# Reading a minibinder interface on ribosomal protein eS24

A valine on one of the helices of the target, small ribosomal subunit protein eS24 from Thermoproteaceae, offers a binder both a nonpolar side chain to lean against and a backbone open to hydrogen bonding. We examine the site around it through a ranked series of variants of a 90-residue helical minibinder. All structures and outcomes here are computed rather than measured, so real binding may differ.

Target sequence: MSAESFNIVHIRENKLLARRELLVEAVHQNASTPTRQSVREWVAKQLGIDISNVFVRRIKTEFGRGRSLAEVHVYNDSKIARVIEPLYILARNLGEEGKKLLEEAKKRRNERREKKKRKKK

Starting binder sequence: SEELERYYKEKQQGRRELLRGLRFIFRRQAKNGYLSPSEERLFAAAQRLLAAVVDMKENPKPDRARLQKLRRANAEQMRALREAMREARQ

Modelled complex:
Amino acid sequence: MSAESFNIVHIRENKLLARRELLVEAVHQNASTPTRQSVREWVAKQLGIDISNVFVRRIKTEFGRGRSLAEVHVYNDSKIARVIEPLYILARNLGEEGKKLLEEAKKRRNERREKKKRKKK
Amino acid sequence: SEELERYYKEKQQGRRELLRGLRFIFRRQAKNGYLSPSEERLFAAAQRLLAAVVDMKENPKPDRARLQKLRRANAEQMRALREAMREARQ
């Protein structure tokens, strides 16, 4: 369980970037700060959209209030998001694609190590 | 390869110039509540560059013919954006 309740406090439409910019409140009086994934799931369900279009930028917890504010970008087209959003945001928000990016980086590092070993023999 | 490295660099440059143009347009819209005719043309140029950058992103390892086409499109739209930016800034 991540939060007792969520609420959209503010919506700004950015037609130039084809996205909606949301401020989402999470109330979690006796629980930990909600996860990025739980916020994404709630927003996707609330708006009736594919979770692949939902990107949490940051979550800031208000000291002593059991309340967090999440900055969320919701895109009309995930291809646009993949151009506009920086890689670290994409990696943190895209489950399978994030894993793929990490696996590819690990694979490249491993291949360089194996090449070095063969040269030294 | 060297040609593919250039391709990735050009894509990133296209992305950077796109974001610069969009930031300018956003500031003008927020300040004035509307866009001038030259700023509307800049917006249209930004949309075309966005499309070119998306196409490059969707083609990480294109064959040579497609690579040349995508590079040319990106370069053309970057040039158009720079021209539109100059007009909007006057």
């Amino acid at each position: 369980m991540s939060a007792e309740s969520f609420n959209i406090v503010h919506i700004r439409e950015n037609k130039l970037l084809a996205r909606r910019e949301l401020l989402v409140e999470a109330v979690h009086q006796n629980a930990s700060t909600p996860t990025r994934q739980s916020v994404r799931e709630w927003v996707a369900k609330q708006l009736g959209i594919d979770i692949s279009n939902v990107f949490v930028r940051r979550i800031k917890t208000e000291f002593g209030r059991g309340r967090s504010l999440a900055e969320v970008h919701v895109y009309n087209d995930s291809k646009i998001a993949r151009v506009i959003e920086p890689l670290y945001i994409l990696a943190r928000n895209l489950g399978e694609e994030g894993k793929k990016l990490l696996e590819e980086a690990k694979k490249r590092r491993n291949e360089r190590r194996e090449k070095k070993k063969r040269k030294k023999k | 390869s060297e040609e593919l490295e250039r391709y990735y660099k050009e894509k990133q440059q296209g992305r950077r110039e796109l974001l610069r143009g969009l930031r300018f347009i956003f500031r003008r819209q927020a300040k004035n509540g509307y866009l001038s005719p030259s700023e509307e043309r800049l917006f249209a140029a930004a949309q075309r560059l966005l499309a070119a950058v998306v196409d490059m992103k969707e083609n990480p390892k294109p064959d040579r013919a497609r690579l040349q086409k995508l590079r040319r499109a990106n370069a053309e739209q970057m040039r158009a954006l720079r021209e539109a930016m100059r007009e909007a800034r006057q």

That valine is V83. In the starting design, binder helix 2 lies against it and the neighboring target residues K79, I80 and R82. Binder helix 1 also reaches V83, and it runs on to a target loop carrying L16 and L17.

Each candidate makes one substitution in the current lead, the best design up to that point. A substitution is carried forward only when its candidate becomes the lead.

## The V83 helix and the L16 loop

We begin with V54A, on binder helix 2, where the valine rests against target K79 and V83. With this substitution, the predicted interaction is essentially undisturbed. Alanine only grazes those residues, which suggests that the valine's extra bulk contributes little. The starting design remains the lead.

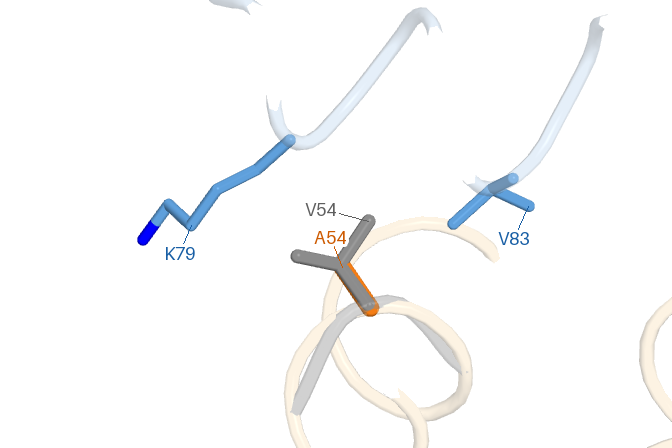
V54A beside target K79 and V83, with the old binder laid onto the new pose, the old side chain in gray, the new one in orange and target residues in blue. Here and below, any dashes link polar atoms that lie close in one sampled model; only those that persist from model to model count as bonds in the text.

F26L replaces a helix 1 phenylalanine that lies across target R12, N14 and L16. Note that predicted binding goes up. The leucine keeps L16, gives up R12 and N14, and picks up L17. An aliphatic side chain probably fits this pair of loop leucines better than a broad ring that extends toward polar neighbors. F26L is carried forward.

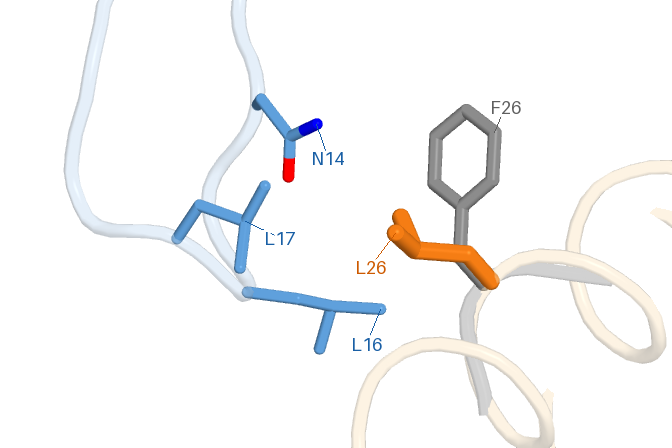
F26L with target N14, L16 and L17, the old binder superimposed on the new pose.

## Along binder helix 1

K9Q changes a lysine that has no lasting contact with the target. Once it is in the sequence, affinity is expected to be higher. The glutamine lies against target R112 and hydrogen-bonds to it, while binder E5 trades a salt bridge with target K115 for one with R108. A neutral amide can accept a hydrogen bond from arginine, whereas lysine is likely to be repelled. This candidate becomes the current lead.

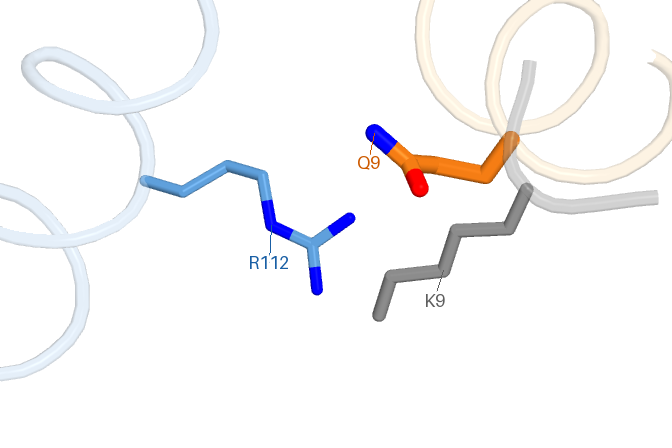
K9Q shown with target R112.

Farther along the helix, Q29L replaces a glutamine that just brushes target L16. Against the current lead, the prediction is worse. Leucine finds no stable partner, and binder Q9 loses its packing against target R112. The local contacts do not explain that distant change, but adding a nonpolar residue near the loop is evidently not enough to extend the interface.

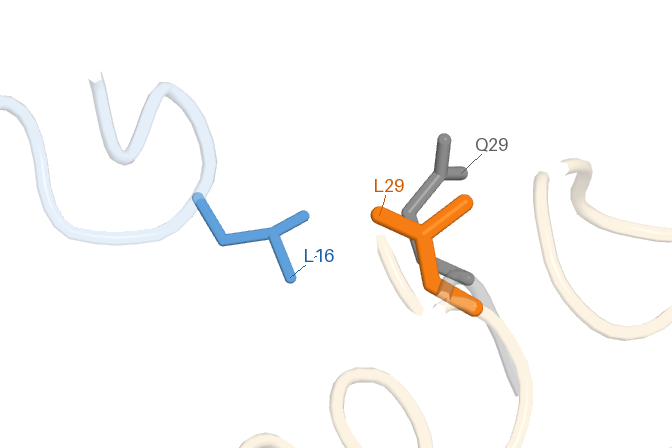
Q29L shown with target L16.

## The surface at target I80 and V83

L50Y alters a helix 2 leucine that sits on target I80 and V83. Due to this substitution, the modelled interaction is severely undermined. The binder can no longer be placed reliably on the target, so there are no new contacts to interpret. A long, rigid ring with a polar tip is probably a poor fit for the space that leucine fills.

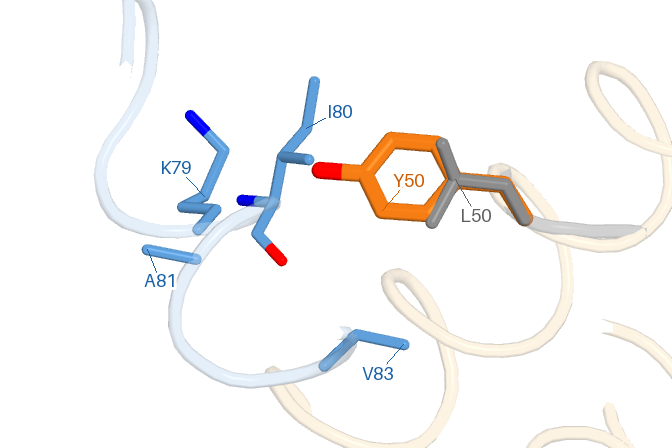
L50Y laid onto the earlier design's pose, with target K79, I80, A81 and V83.

## The arginines at target 108 and 112

Y8L replaces a helix 1 tyrosine that leans on target R108. Here predicted binding goes down. Leucine still touches R108, but binder E5 loses its salt bridge to that arginine, and binder Q9 no longer rests on target R112. The flat ring may hold R108 in a position that supports the surrounding polar contacts.

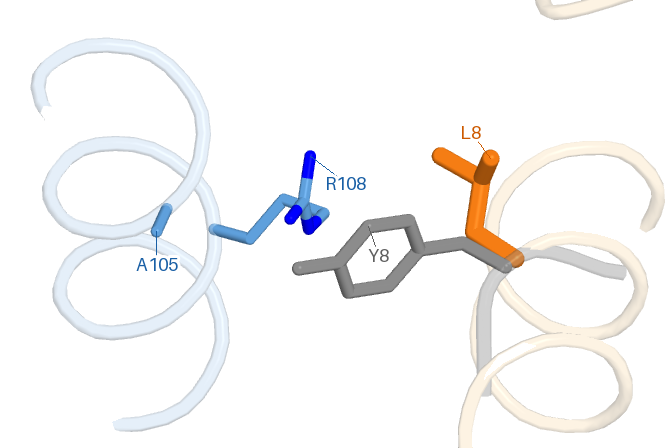
Y8L shown with target A105 and R108.

Q9S changes the binder glutamine that lies along target R112 and hydrogen-bonds to it. Once serine is in place, affinity is expected to be lower. It makes no persistent contact, and binder E5 shifts from target R108 back to K115, close to the like charge of target E111. Since both lysine and serine rank below glutamine, removing a positive charge seems insufficient: the side chain probably also needs the reach to bond with R112.

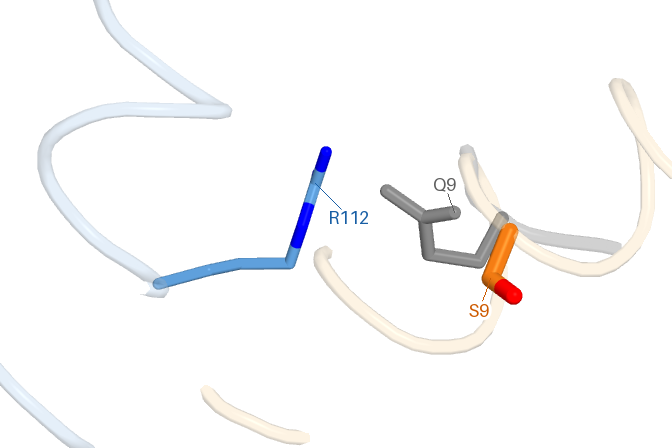
Q9S shown with target R112.

## Target K79 and the loop leucines

E58Q takes the charge off a helix 2 glutamate that rests against target K79. Compared with the current lead, the computed result is equivalent. Glutamine makes the same contact, so the negative charge appears dispensable despite the nearby lysine. The lead keeps E58.

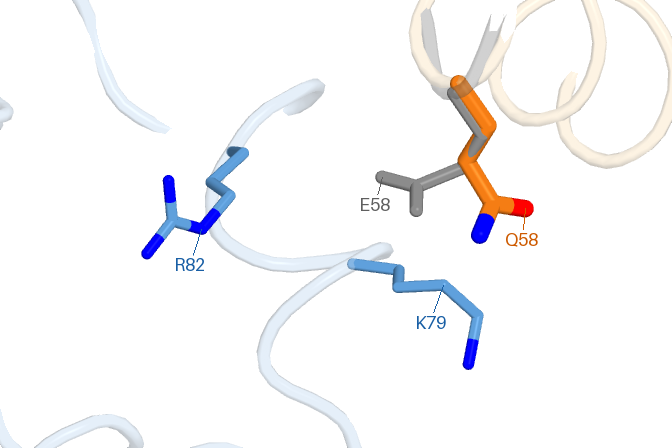
E58Q shown with target K79 and R82.

L26I revisits the binder leucine that contacts target L16 and L17. This substitution leaves the predicted interaction about where it was. Isoleucine meets the same leucines, suggesting that the loop prefers a medium aliphatic side chain to phenylalanine but cares little where it branches. L26 stays.

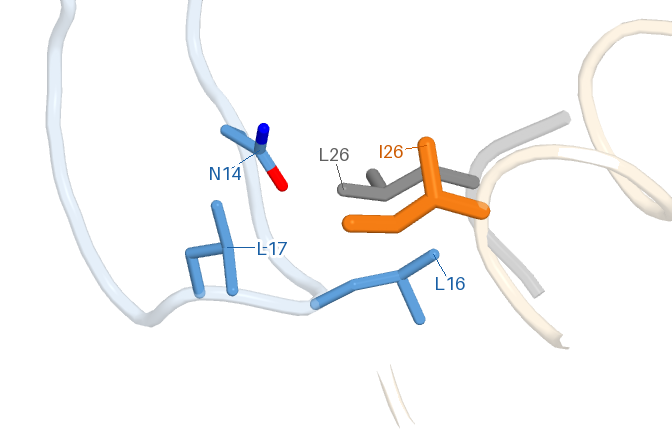
L26I shown with target N14, L16 and L17.

E58I puts isoleucine in place of the binder glutamate beside target K79. Note that modelled binding falls sharply. Isoleucine still touches K79, but binder L50 loses its contact with target I80. Lost charge is an unlikely cause, because glutamine is tolerated. A nonpolar side chain branched close to the backbone may instead shift how helix 2 sits on the target.

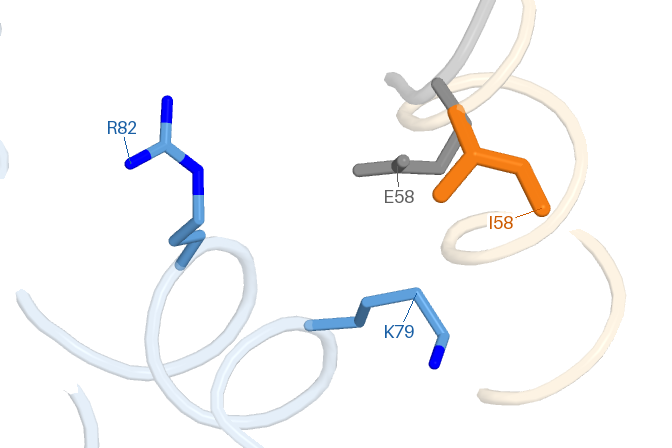
E58I shown with target K79 and R82.

## Side chain and backbone around target V83

L50A shortens the binder leucine that covers target I80 and V83. Once it is in the sequence, predicted affinity is far lower, and no dependable arrangement of the complex emerges. Alanine presumably leaves the nonpolar surface unfilled. Together with the tyrosine result, this suggests that position 50 is sensitive to size in both directions.

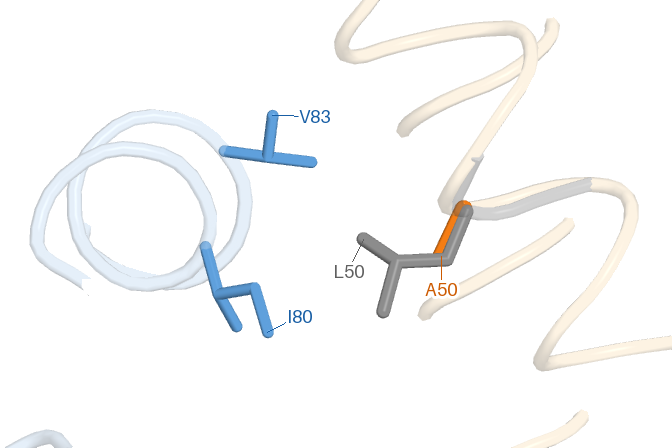
L50A laid onto the earlier design's pose, with target I80 and V83.

R15I replaces a helix 1 arginine that lies against target V83 and hydrogen-bonds to the backbone of V83, I84 and E85. Relative to the current lead, the prediction is far worse, and the binder's placement becomes uncertain. These target residues lie where a helix gives way to a loop, an arrangement that typically leaves backbone carbonyls available. Arginine can donate hydrogen bonds to them and the isoleucine side chain cannot, which likely explains the loss.

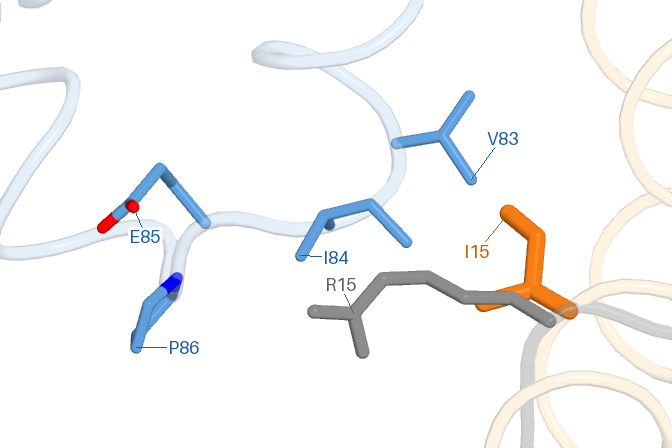
R15I shown with target V83, I84, E85 and P86.

R15H exchanges the same backbone-binding arginine for histidine. Due to this substitution, the predicted interaction is weakened. Histidine keeps the packing and the backbone hydrogen bond at target V83 but loses the bonds to I84 and E85, while binder K57 comes to rest on V83. The penalty is smaller than with isoleucine, consistent with a shorter donor doing part of arginine's job.

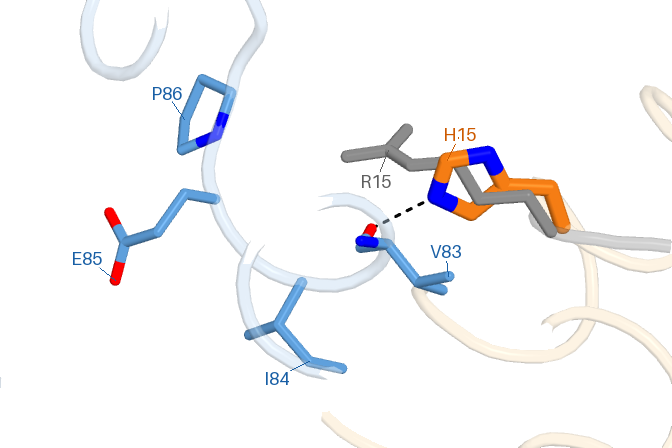
R15H shown with target V83, I84, E85 and P86.

V53W enlarges a helix 2 valine that contacts target V83. Here computed binding goes down steeply, and the complex has no trustworthy geometry. The likely reason is crowding: where a valine already reaches the target, an indole ring may hold the two surfaces apart.

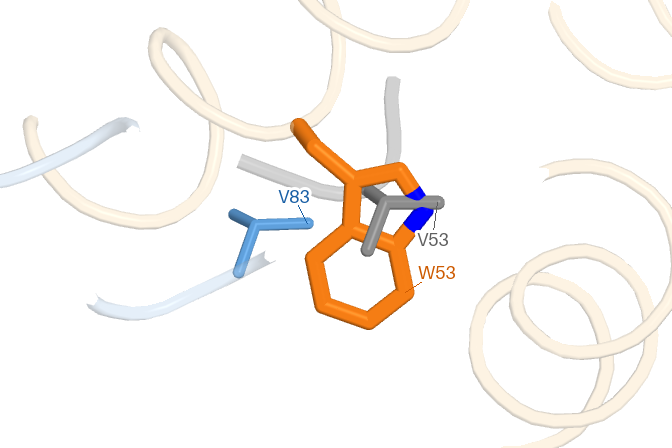
V53W shown with target V83.

## Charges toward the ends of binder helix 1

K31E reverses the charge of a binder lysine that has no regular partner on the target. Once it is in the sequence, affinity is expected to be about the same. Glutamate finds no partner either, so charge at this position seems to matter little. The lead retains K31.

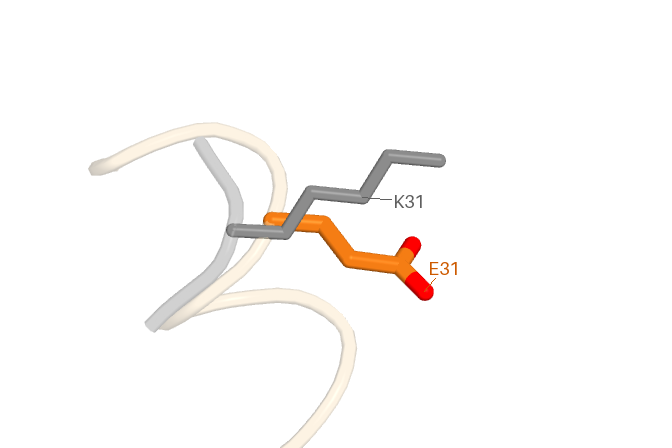
K31E, with no target residue near enough to be drawn.

E5K reverses the charge of a binder glutamate that, in the current lead, forms salt bridges with target R108 and R112 and lies against R112. Set against that lead, the candidate is predicted to be far worse. Lysine only skims target E111, and binder Q9 loses its packing on R112. Unlike position 31, this position faces arginines, so the reversal probably turns attraction into repulsion.

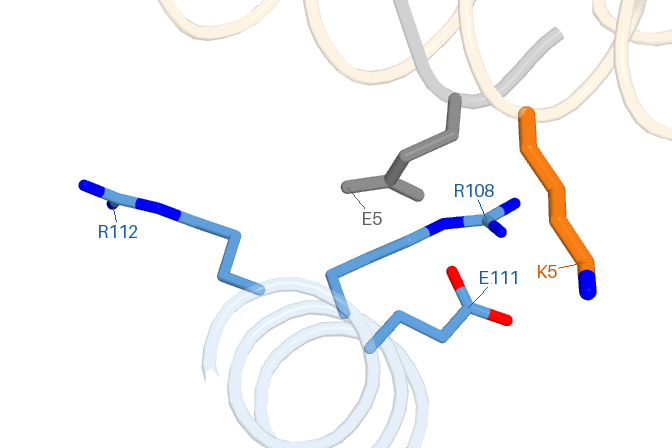
E5K shown with target R108, E111 and R112.

## Binder helix 1 at target L16 and V83

I25L changes a binder isoleucine that presses against target L16. Due to this substitution, the predicted interaction is reinforced. Yet leucine makes only glancing contact with L16, so the contacts do not explain the gain. Leucine generally suits a helix better than isoleucine does, which is one possible contribution. I25L joins the current lead.

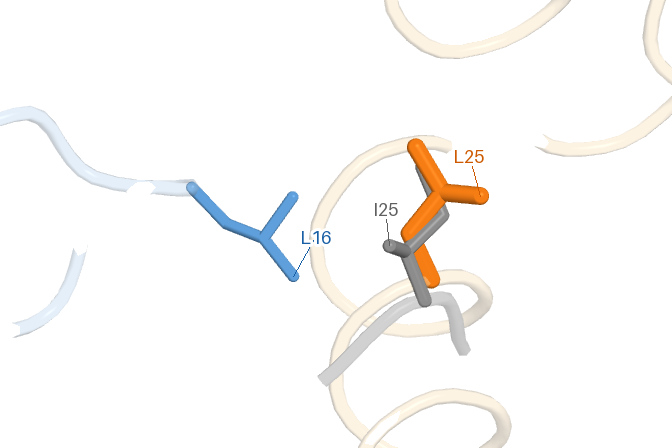
I25L shown with target L16.

R15L places leucine where the binder arginine rests on target V83 and bonds to the backbone from V83 to E85. Note that predicted binding drops a long way. Leucine scarcely reaches V83, and although binder K57 gains contact there, binder E5 loses its salt bridge to target R108, and binder Y8 and Q9 lose their packing on R108 and R112. As with isoleucine and histidine, the missing hydrogen bonds are the likely cause, and they may also help position the early turns of helix 1.

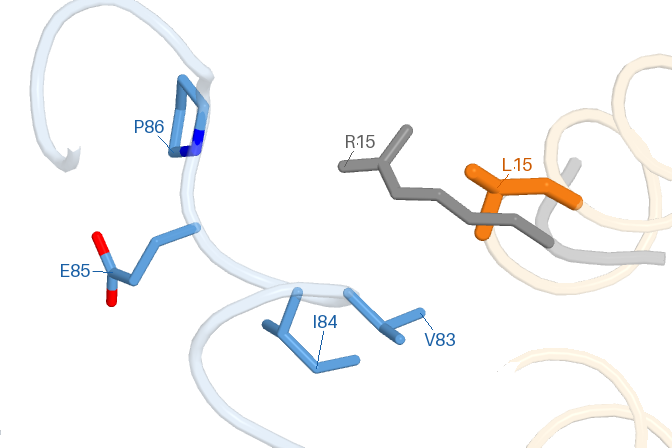
R15L shown with target V83, I84, E85 and P86.

## The interface as a whole

The best design in the series combines K9Q, I25L and F26L. It is predicted to bind far better than the starting design, and its interface is modelled with confidence.

Final binder sequence: SEELERYYQEKQQGRRELLRGLRFLLRRQAKNGYLSPSEERLFAAAQRLLAAVVDMKENPKPDRARLQKLRRANAEQMRALREAMREARQ

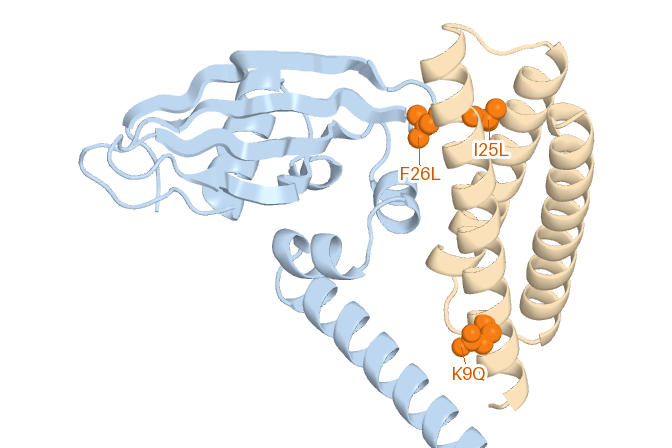
The whole final complex, with the target in pale blue, the binder in pale orange and the side chains that differ from the start as orange spheres.

Around target V83, the predictions favor arginine at binder position 15, a long hydrogen-bond donor that reaches the backbone of V83, I84 and E85. Histidine is a partial replacement, while isoleucine and leucine are very costly. Beside it, binder L50 and V53 supply closely fitted nonpolar packing. Avoid a large aromatic residue at either position, and avoid shrinking L50 to alanine.

At target R108 and R112, the predictions favor an acidic residue at binder position 5, tyrosine over leucine at 8, and glutamine at 9. Avoid lysine at 5 or 9, and a side chain as short as serine at 9. At the loop bearing target L16 and L17, they favor leucine or isoleucine at binder position 26, leucine at 25, and glutamine over leucine at 29.

There is more predicted freedom elsewhere on the binder: position 31 accepts either charge, and position 54 accepts alanine as well as valine. Position 58, against target K79, can do without its charge, but it is best kept as a flexible, polar glutamate or glutamine rather than isoleucine.